# Fitting a helical minibinder to serine acetyltransferase

The site on this serine acetyltransferase, from a Terrabacteria-group organism, posed a problem of mixed chemistry. Its strands presented aliphatic side chains, while the neighboring loops offered backbone groups, charges of both signs and an aromatic ring. A binder had to cover the greasy surface without burying polar atoms that lacked partners. All structures and binding outcomes here were computed rather than measured.

Target sequence: MSHRGAVIINPKTVIGDNINIATGVTIGQTNRGEKQGCPVIGNRVWIGTNAVIVGKITIGDDVLIAPNSYVNVDIPSHSVVVGNPAKIMPRENATEGYINNIV

Starting minibinder, 90 residues: DSEYEREYYKQPMSEKDMEDLEQFADAFFEEMGRQFKDKERVERKKRRFLKKIRKVKQKPEKTMKDMYKLLDEMFDIKDELKKEEAEEAQ

Predicted structure:
């Protein structure tokens, strides 16, 4: 793990069930501003390679976060999230087929 | 929900948004190549999809509606691949 892009998760992060987190992902608190705190992440969330999720934000259920996305705002359930700054695209069953048995 | 979609559809799509979509498309089809047995079929669908991206890149005024349509197409392709592979397993 240490030589393939580490996953860094602040221990105060709340994470639901059926979560897939790719390599290089950072989930943590922001050190500045009114959004100080750590994310709360719901169920059935797929987080792509090198994505960054920071701040006191809520990510709902059934959310696909594309690789290299930068997320510092609340994300509704049933969303596809792409890019930096993040663009949020409503989509039912966004994670269907991506969330399988976690190994 | 339709009010949220209308607002989102009208926002302009920047060059950076297009870059981010292209990076996502590359990763998406790489994942499809890992999930499905017929790698050549995945590659053909990817090429067809990239042609659609090139057409959108030529539009003088791109909006998030264009981005949504491309994302929908990508997920439609995944659904097609699932169906085709299930049929071949019979």
């Amino acid at each position: 793990m240490s030589h393939r892009g580490a996953v860094i998760i602040n221990p105060k992060t709340v994470i639901g069930d059926n979560i897939n987190i790719a390599t290089g992902v950072t989930i943590g608190q922001t050190n500045r501003g009114e959004k100080q705190g750590c994310p709360v992440i719901g169920n059935r969330v797929w987080i792509g390679t090198n994505a960054v999720i920071v701040g006191k934000i809520t990510i709902g259920d059934d959310v696909l976060i594309a690789p290299n996305s930068y997320v510092n705002v609340d994300i509704p359930s049933h969303s596809v999230v792409v890019g930096n700054p993040a663009k949020i695209m409503p989509r039912e069953n966004a994670t269907e087929g991506y969330i399988n048995n976690i190994v | 929900d339709s009010e949220y979609e209308r607002e989102y559809y009208k926002q302009p799509m920047s060059e950076k948004d297009m870059e981010d979509l292209e990076q996502f498309a590359d990763a998406f089809f790489e994942e499809m190549g890992r999930q499905f047995k017929d790698k050549e079929r995945v590659e053909r669908k990817k090429r067809r999809f990239l042609k659609k991206i090139r057409k959108v890149k030529q539009k003088p005024e791109k909006t998030m509606k264009d981005m949504y349509k491309l994302l929908d197409e990508m997920f439609d392709i995944k659904d097609e691949l699932k169906k085709e592979e299930a049929e071949e397993a019979q």

The starting design engaged mainly through helices 2 and 4. Binder Phe24, Met67, Leu71 and Phe75 together covered target Leu64, Val80, Val82 and Met89, and binder Asp72 formed a salt bridge with target Arg91. Each step mutated the binder and was compared with the baseline, the best design up to that point.

## 1. Gln23Glu/Phe24Arg

With Gln23Glu/Phe24Arg, predicted affinity fell sharply, and no reliable pose emerged. On helix 2, binder Phe24 had rested against target Leu64, Ala66, Pro67, Val80 and Val82, while binder Gln23 only grazed target Asn68. Putting a charged guanidinium on that nonpolar patch was the likelier cause, although the two mutations were not separated.

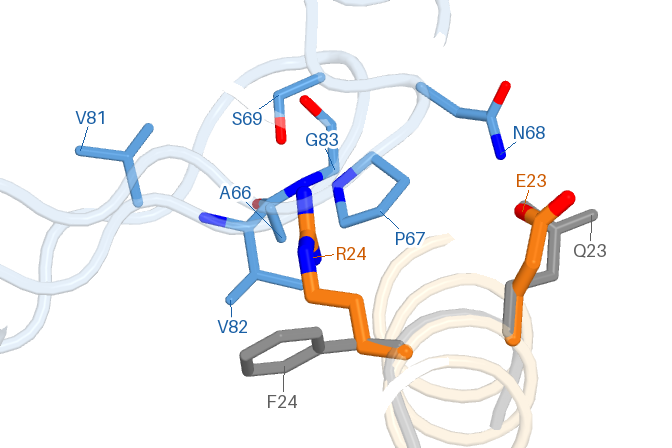
Gln23Glu/Phe24Arg laid onto the earlier pose near target Ala66, Pro67, Asn68 and Val82, with old side chains gray, new ones orange and target residues blue. Throughout, dashed lines are the polar contacts of just the one model drawn; a bond that most other predictions lack is treated as absent in the text.

## 2. Phe24Leu

Phe24Leu alone scored below the baseline and left the pose uncertain. Leucine preserved the hydrophobic character of the position, but it is smaller than phenylalanine and has no flat face. The patch stretching from target Pro67 to Val80 apparently needed the ring's size or shape as well as its greasiness.

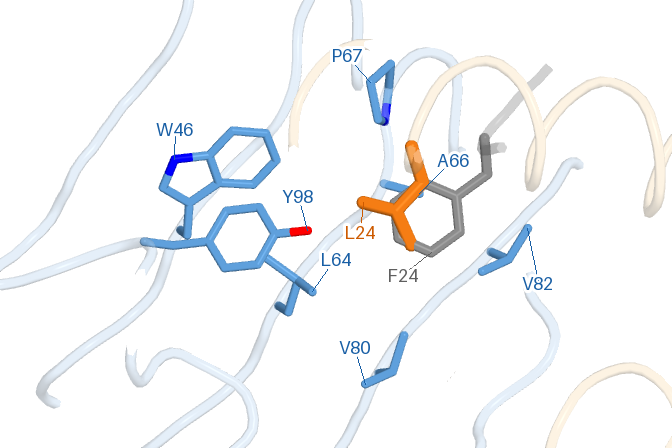
Phe24Leu beside target Leu64, Ala66, Pro67, Val80 and Val82.

## 3. Lys16Glu/Glu31Val/Tyr68Trp

Predicted binding was much weaker for Lys16Glu/Glu31Val/Tyr68Trp, which could not be placed with confidence. Binder Lys16 had hydrogen-bonded to the backbone of target Asn84, binder Glu31 had brushed target Tyr98, and binder Tyr68 had lain against target Met89 and Pro90. Glutamate cannot replace lysine as a donor, valine suits helices poorly, and tryptophan needs extra room, so any of these could have contributed.

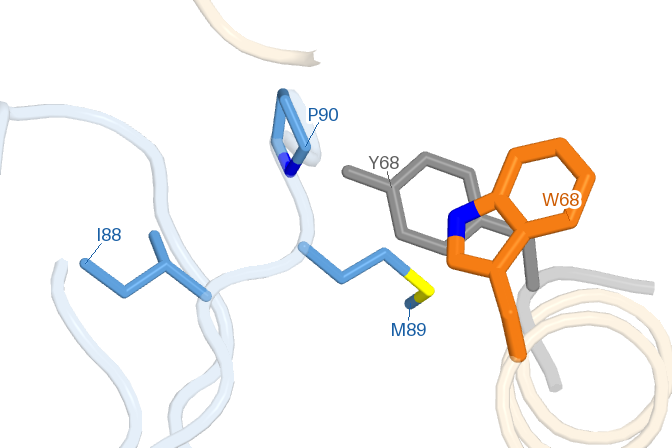
Tyr68Trp next to target Ile88, Met89 and Pro90.

## 4. Lys78Arg

Lys78Arg raised predicted affinity and became the baseline. The helix 4 lysine had touched target Tyr98 and hydrogen-bonded to the backbone of target Glu96. Arginine bonded instead to the backbone at target Asn93 and Ala94. Its guanidinium can donate to several carbonyls at once, which presumably outweighed the cost of approaching the like charge of target Arg91.

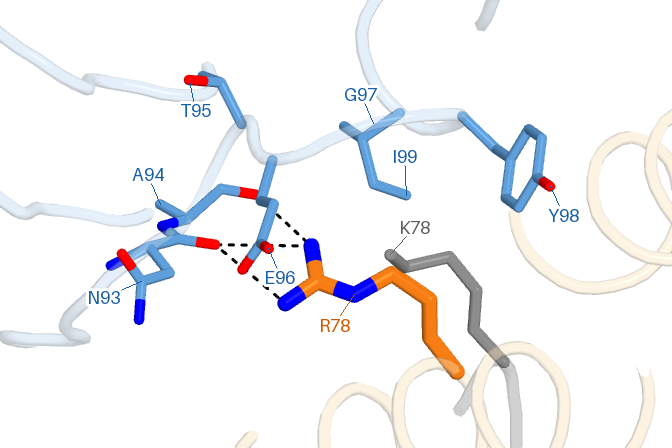
Lys78Arg along the target loop containing Asn93, Ala94, Glu96 and Tyr98.

## 5. Glu5Phe

Glu5Phe scored about level with the baseline and was not kept. The helix 1 glutamate had no lasting contact with the target, whereas phenylalanine reached target Pro90. Aromatic rings often stack well on proline, but this peripheral contact brought no net predicted benefit.

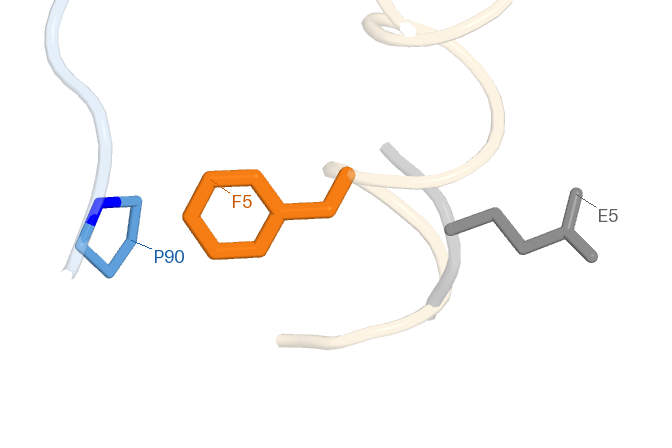
Glu5Phe beside target Pro90.

## 6. Glu31Asp/Arg47Lys/Ile53Tyr

The Glu31Asp/Arg47Lys/Ile53Tyr variant was far inferior by the score and had no dependable pose. Binder Glu31 had only skimmed target Tyr98, and binder Arg47 and Ile53, on helix 3, had no persistent target contacts. The interface therefore explained little. Aspartate's low helix propensity, or a bulky tyrosine disturbing the bundle, might have been responsible.

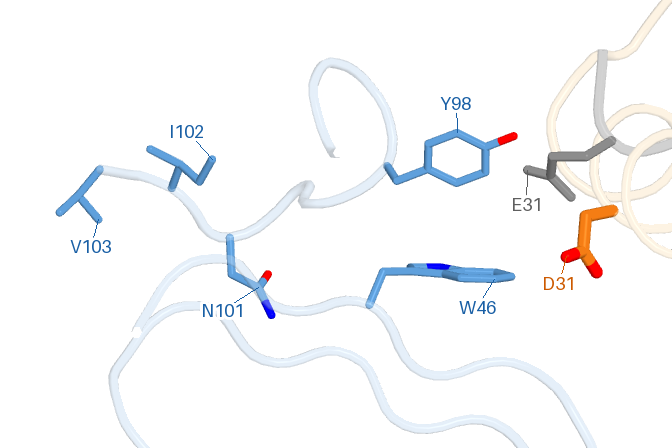
Glu31Asp near target Trp46, Tyr98 and Ile102.

## 7. Ala27Leu/Leu71Ile/Asp79Glu

Ala27Leu/Leu71Ile/Asp79Glu brought a steep fall in predicted affinity, with no trustworthy model of the complex. Binder Ala27 had sat lightly against target Pro67, binder Leu71 had covered target Val82 and Met89, and binder Asp79 had paired with target Arg91. Each replacement kept the chemical class but altered bulk, branching or reach. This suggested a geometrically tight fit, without identifying which mutation mattered.

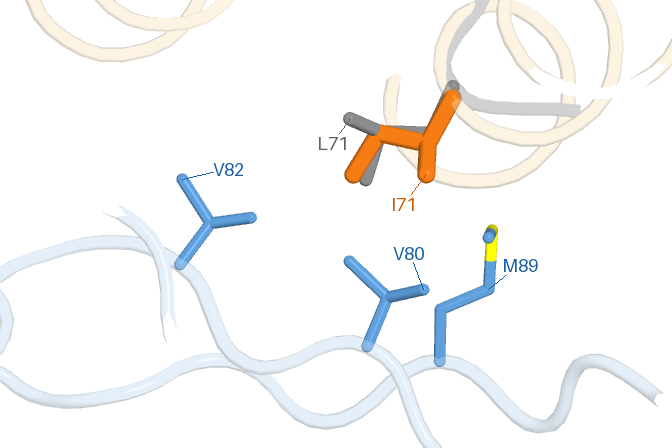
Leu71Ile laid onto the earlier pose against target Val80, Val82 and Met89.

## 8. Tyr68Ser

Predicted binding was weaker with Tyr68Ser. In the baseline, this helix 4 tyrosine leaned on target Met89 and hydrogen-bonded to the backbone of target Ile88. Serine lost the bond and made only glancing contact with the methionine. It still carried a hydroxyl, but evidently needed the ring to span the gap and supply packing surface.

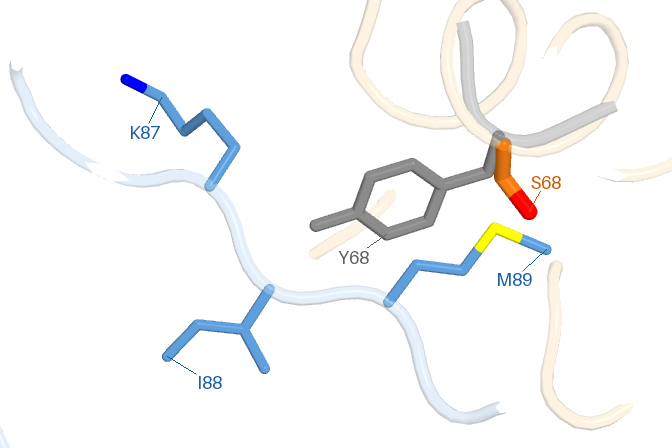
Tyr68Ser facing target Lys87, Ile88 and Met89.

## 9. Phe75Tyr/Glu80Gln

Phe75Tyr/Glu80Gln scored above the baseline, and both mutations were carried forward. Binder Phe75 had contacted target Leu64, Val80 and Arg91. Tyrosine kept the latter two, exchanged Leu64 for target Met89 and Ala94, and hydrogen-bonded to Arg91 through its own backbone. Elsewhere, binder Phe24 lost contact with target Pro67.

A ring with a polar tip plausibly suited this border between strand and loop. Binder position 80 stayed clear of the target with either side chain, although removing its charge could also have helped.

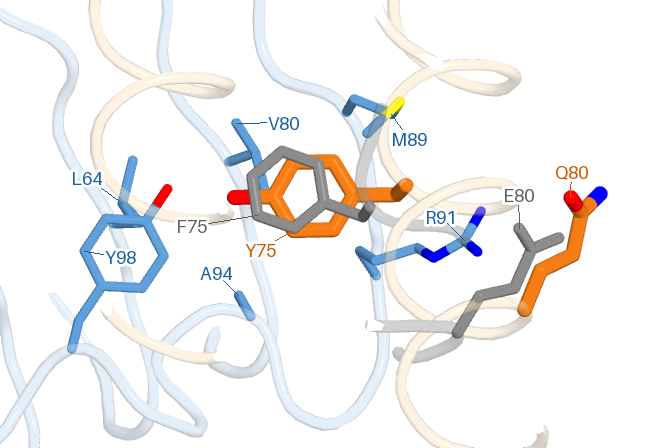
Phe75Tyr/Glu80Gln with target Leu64, Val80, Met89, Arg91 and Ala94.

## 10. Gln23Ala/Phe24Met/Leu71Phe

For Gln23Ala/Phe24Met/Leu71Phe, predicted affinity dropped heavily and the pose was unresolved. Alanine could not keep the hydrogen bond that binder Gln23 now made to target Asn68. Methionine replaced the rigid ring at binder position 24 with a flexible chain, and phenylalanine added bulk where binder Leu71 had met target Val82 and Met89. The result agreed with step 2, but could not be assigned to one mutation.

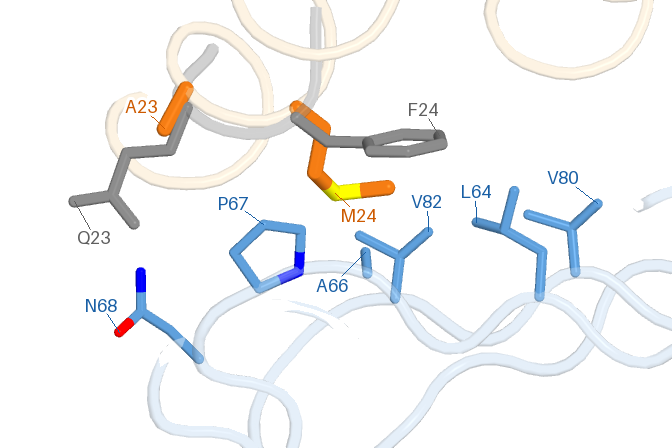
Gln23Ala/Phe24Met laid onto the earlier pose by target Leu64, Ala66, Asn68, Val80 and Val82.

## 11. Tyr75Ala/Lys82Asp

Tyr75Ala/Lys82Asp scored far below the baseline. The binder shifted, and its Ala75 lay against target Gly97 and Tyr98, away from the Val80, Met89 and Arg91 surface that tyrosine had occupied. Reversing the charge at binder position 82 removed a salt bridge to target Glu96.

Binder Glu5 found target Arg91 in the new pose, but binder Asp20 lost its bond to the target Asn84 backbone and binder Phe24 left target Val80. Losing ring and charge pair together seemed to unseat both contacting helices.

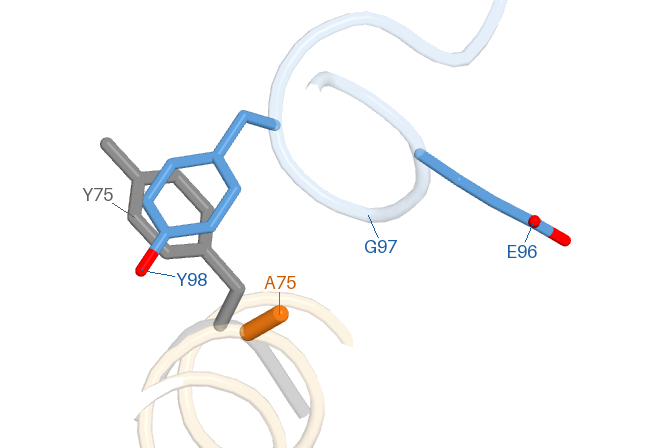
Tyr75Ala near target Glu96, Gly97 and Tyr98, with the old binder laid onto the new pose.

## 12. Asp72Glu/Tyr75Phe/Asp76Asn

Asp72Glu/Tyr75Phe/Asp76Asn was inferior by the score. Binder Asp72 and Asp76 had both formed salt bridges with target Arg91; the longer glutamate hardly reached it, and the neutral asparagine made no steady contact. Binder Phe75 returned to its earlier packing on target Leu64, Val80 and Arg91, without the backbone hydrogen bond. Eroded pairing around the arginine was a reasonable explanation, though the tyrosine's own share remained unknown.

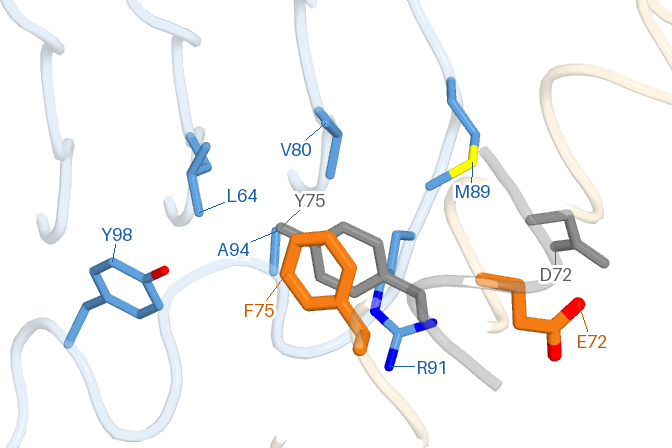
Asp72Glu/Tyr75Phe around target Leu64, Val80, Met89 and Arg91.

## 13. Glu5Phe

Glu5Phe, now on the baseline containing Tyr75 and Gln80, weakened predicted binding. The ring again met target Pro90, where glutamate had made no stable contact. Some packing appeared elsewhere, but binder Arg78 lost its bond to the target Asn93 backbone, and binder Gln35 and Lys82 stopped packing against target Gly97 and Glu96, respectively. The peripheral contact may have come at the expense of the grip on this loop.

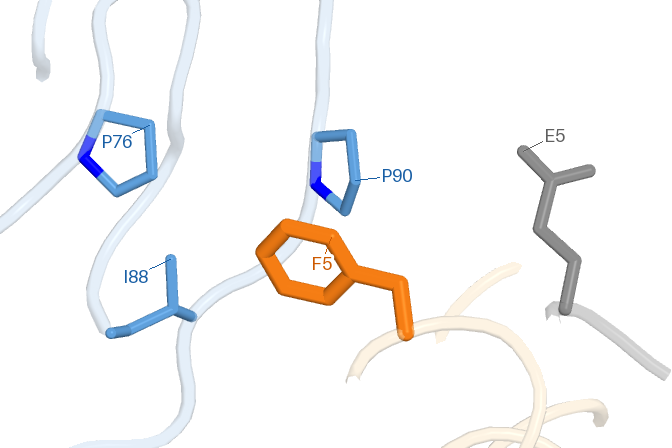
Glu5Phe with target Pro76, Ile88 and Pro90, the old binder laid onto the new pose.

## 14. Phe28Tyr/Arg78Asn

Predicted affinity fell a long way with Phe28Tyr/Arg78Asn. Binder Tyr28 sat more fully on target Tyr98 than phenylalanine had, but binder Asn78 lost the bond to the target Asn93 backbone and merely brushed target Gly97. The pose moved, and binder Asp20 lost its hydrogen bond to target Asn84. Asparagine was probably too short to hold the loop as lysine and arginine had, although a cost from Tyr28 could not be excluded.

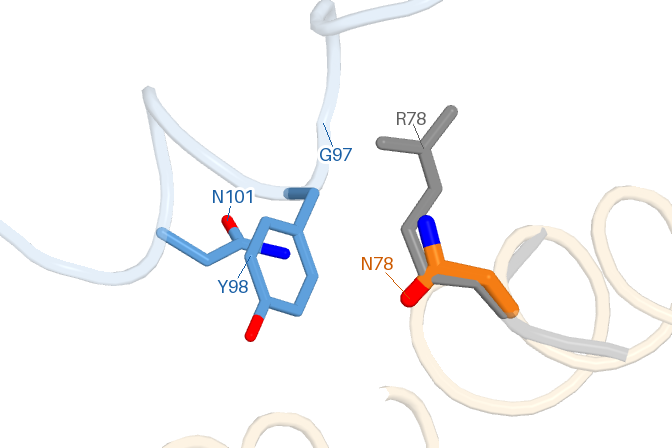
Arg78Asn near target Gly97, Tyr98 and Asn101, with the old binder laid onto the new pose.

## 15. Glu31Thr

Glu31Thr scored below the baseline. Both side chains lay against target Tyr98, yet with threonine the nearby binder Gln35 lost its hydrogen bond to the backbone of target Gly97. Threonine, like the valine and aspartate tried here before, is shorter than glutamate and less favorable in a helix. A small disturbance of helix 2 was therefore a possible cause.

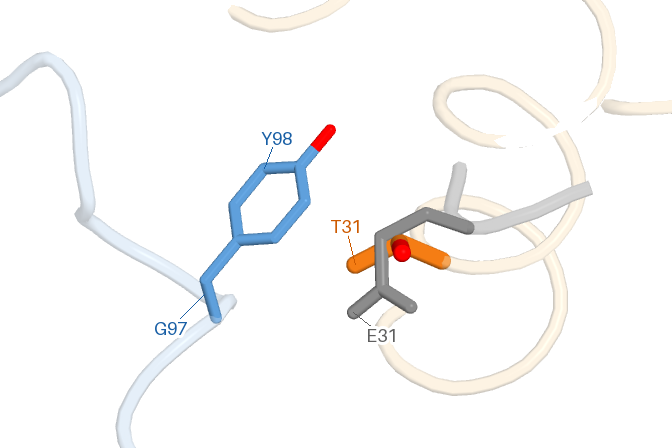
Glu31Thr beside target Gly97 and Tyr98.

## 16. Asp1Ser/Glu43Lys/Met64Leu

Asp1Ser/Glu43Lys/Met64Leu was superior by the score and became the baseline. Binder Leu64 rested on target Lys87, as methionine had, and binder Tyr68 gained packing against target Ile88. Binder positions 1 and 43 made no regular target contact before or after. The less flexible leucine may have steadied this end of helix 4, but the other mutations also made the binder more positive, and the contacts did not settle the cause.

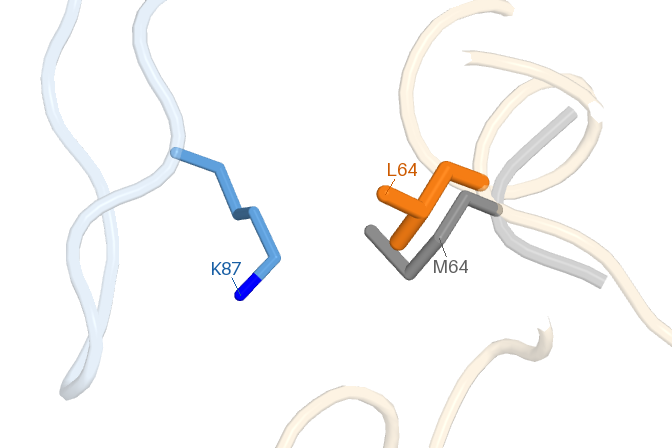
Met64Leu against target Lys87.

## 17. Glu5Phe

On this baseline, Glu5Phe lowered predicted affinity and was discarded. Glutamate had stayed off the target, and the ring only skimmed target Pro76 and Ile88. Despite new packing elsewhere, including binder Met67 on target Val82, binder Tyr75 lost its contact with target Met89 and its backbone bond to target Arg91. In none of the backgrounds tested did an aromatic residue here pay off.

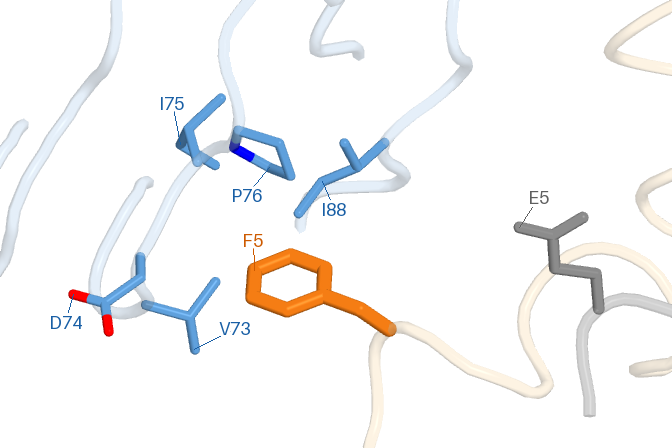
Glu5Phe near target Pro76 and Ile88, with the old binder laid onto the new pose.

## The final design

The best design came from step 16 and carried Asp1Ser/Glu43Lys/Met64Leu/Phe75Tyr/Lys78Arg/Glu80Gln. Its predicted binding was far stronger than that of the start, and its interface was modelled with confidence.

Final sequence: SSEYEREYYKQPMSEKDMEDLEQFADAFFEEMGRQFKDKERVKRKKRRFLKKIRKVKQKPEKTLKDMYKLLDEMYDIRDQLKKEEAEEAQ

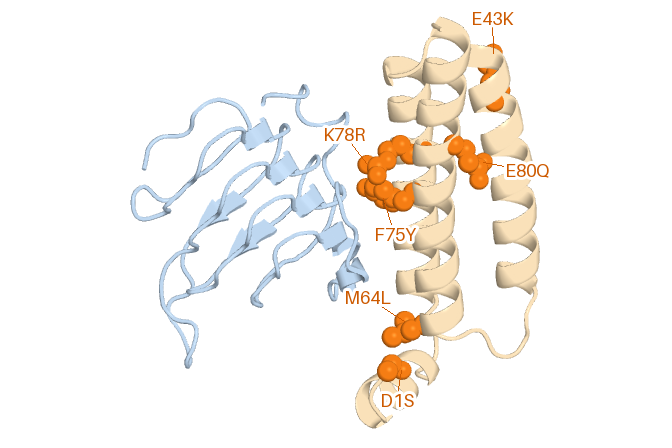
The final complex, with the target pale blue, the binder pale orange and the side chains that differ from the start as orange spheres.

## What the predictions favored

At the nonpolar center, the predictions favored phenylalanine at binder position 24, over target Leu64, Ala66, Val80 and Val82. Binder Leu71 covered target Val82 and Met89, though it was never varied alone. Tyrosines suited the borders, with binder Tyr68 reaching the target Ile88 backbone and binder Tyr75 lying among target Val80, Met89 and Arg91.

Around this center, the favored design set short acidic side chains, binder Asp72, Asp76 and Asp79, against target Arg91. It used a long donor, binder Arg78, for the loop backbone at target Asn93, and paired binder Lys82 with target Glu96. On helix 2, binder Asp20, Gln23, Glu31 and Gln35 met target Asn84, Asn68, Tyr98 and Gly97, respectively.

Single mutations argued against leucine at binder position 24, serine at 68, threonine at 31 and phenylalanine at 5. Combined mutations argued more tentatively against charge on the nonpolar patch, short side chains at binder positions 75 and 78, and changes to the aspartates around target Arg91. Overall, the predictions favored keeping the central rings and surrounding them with polar side chains of the right reach.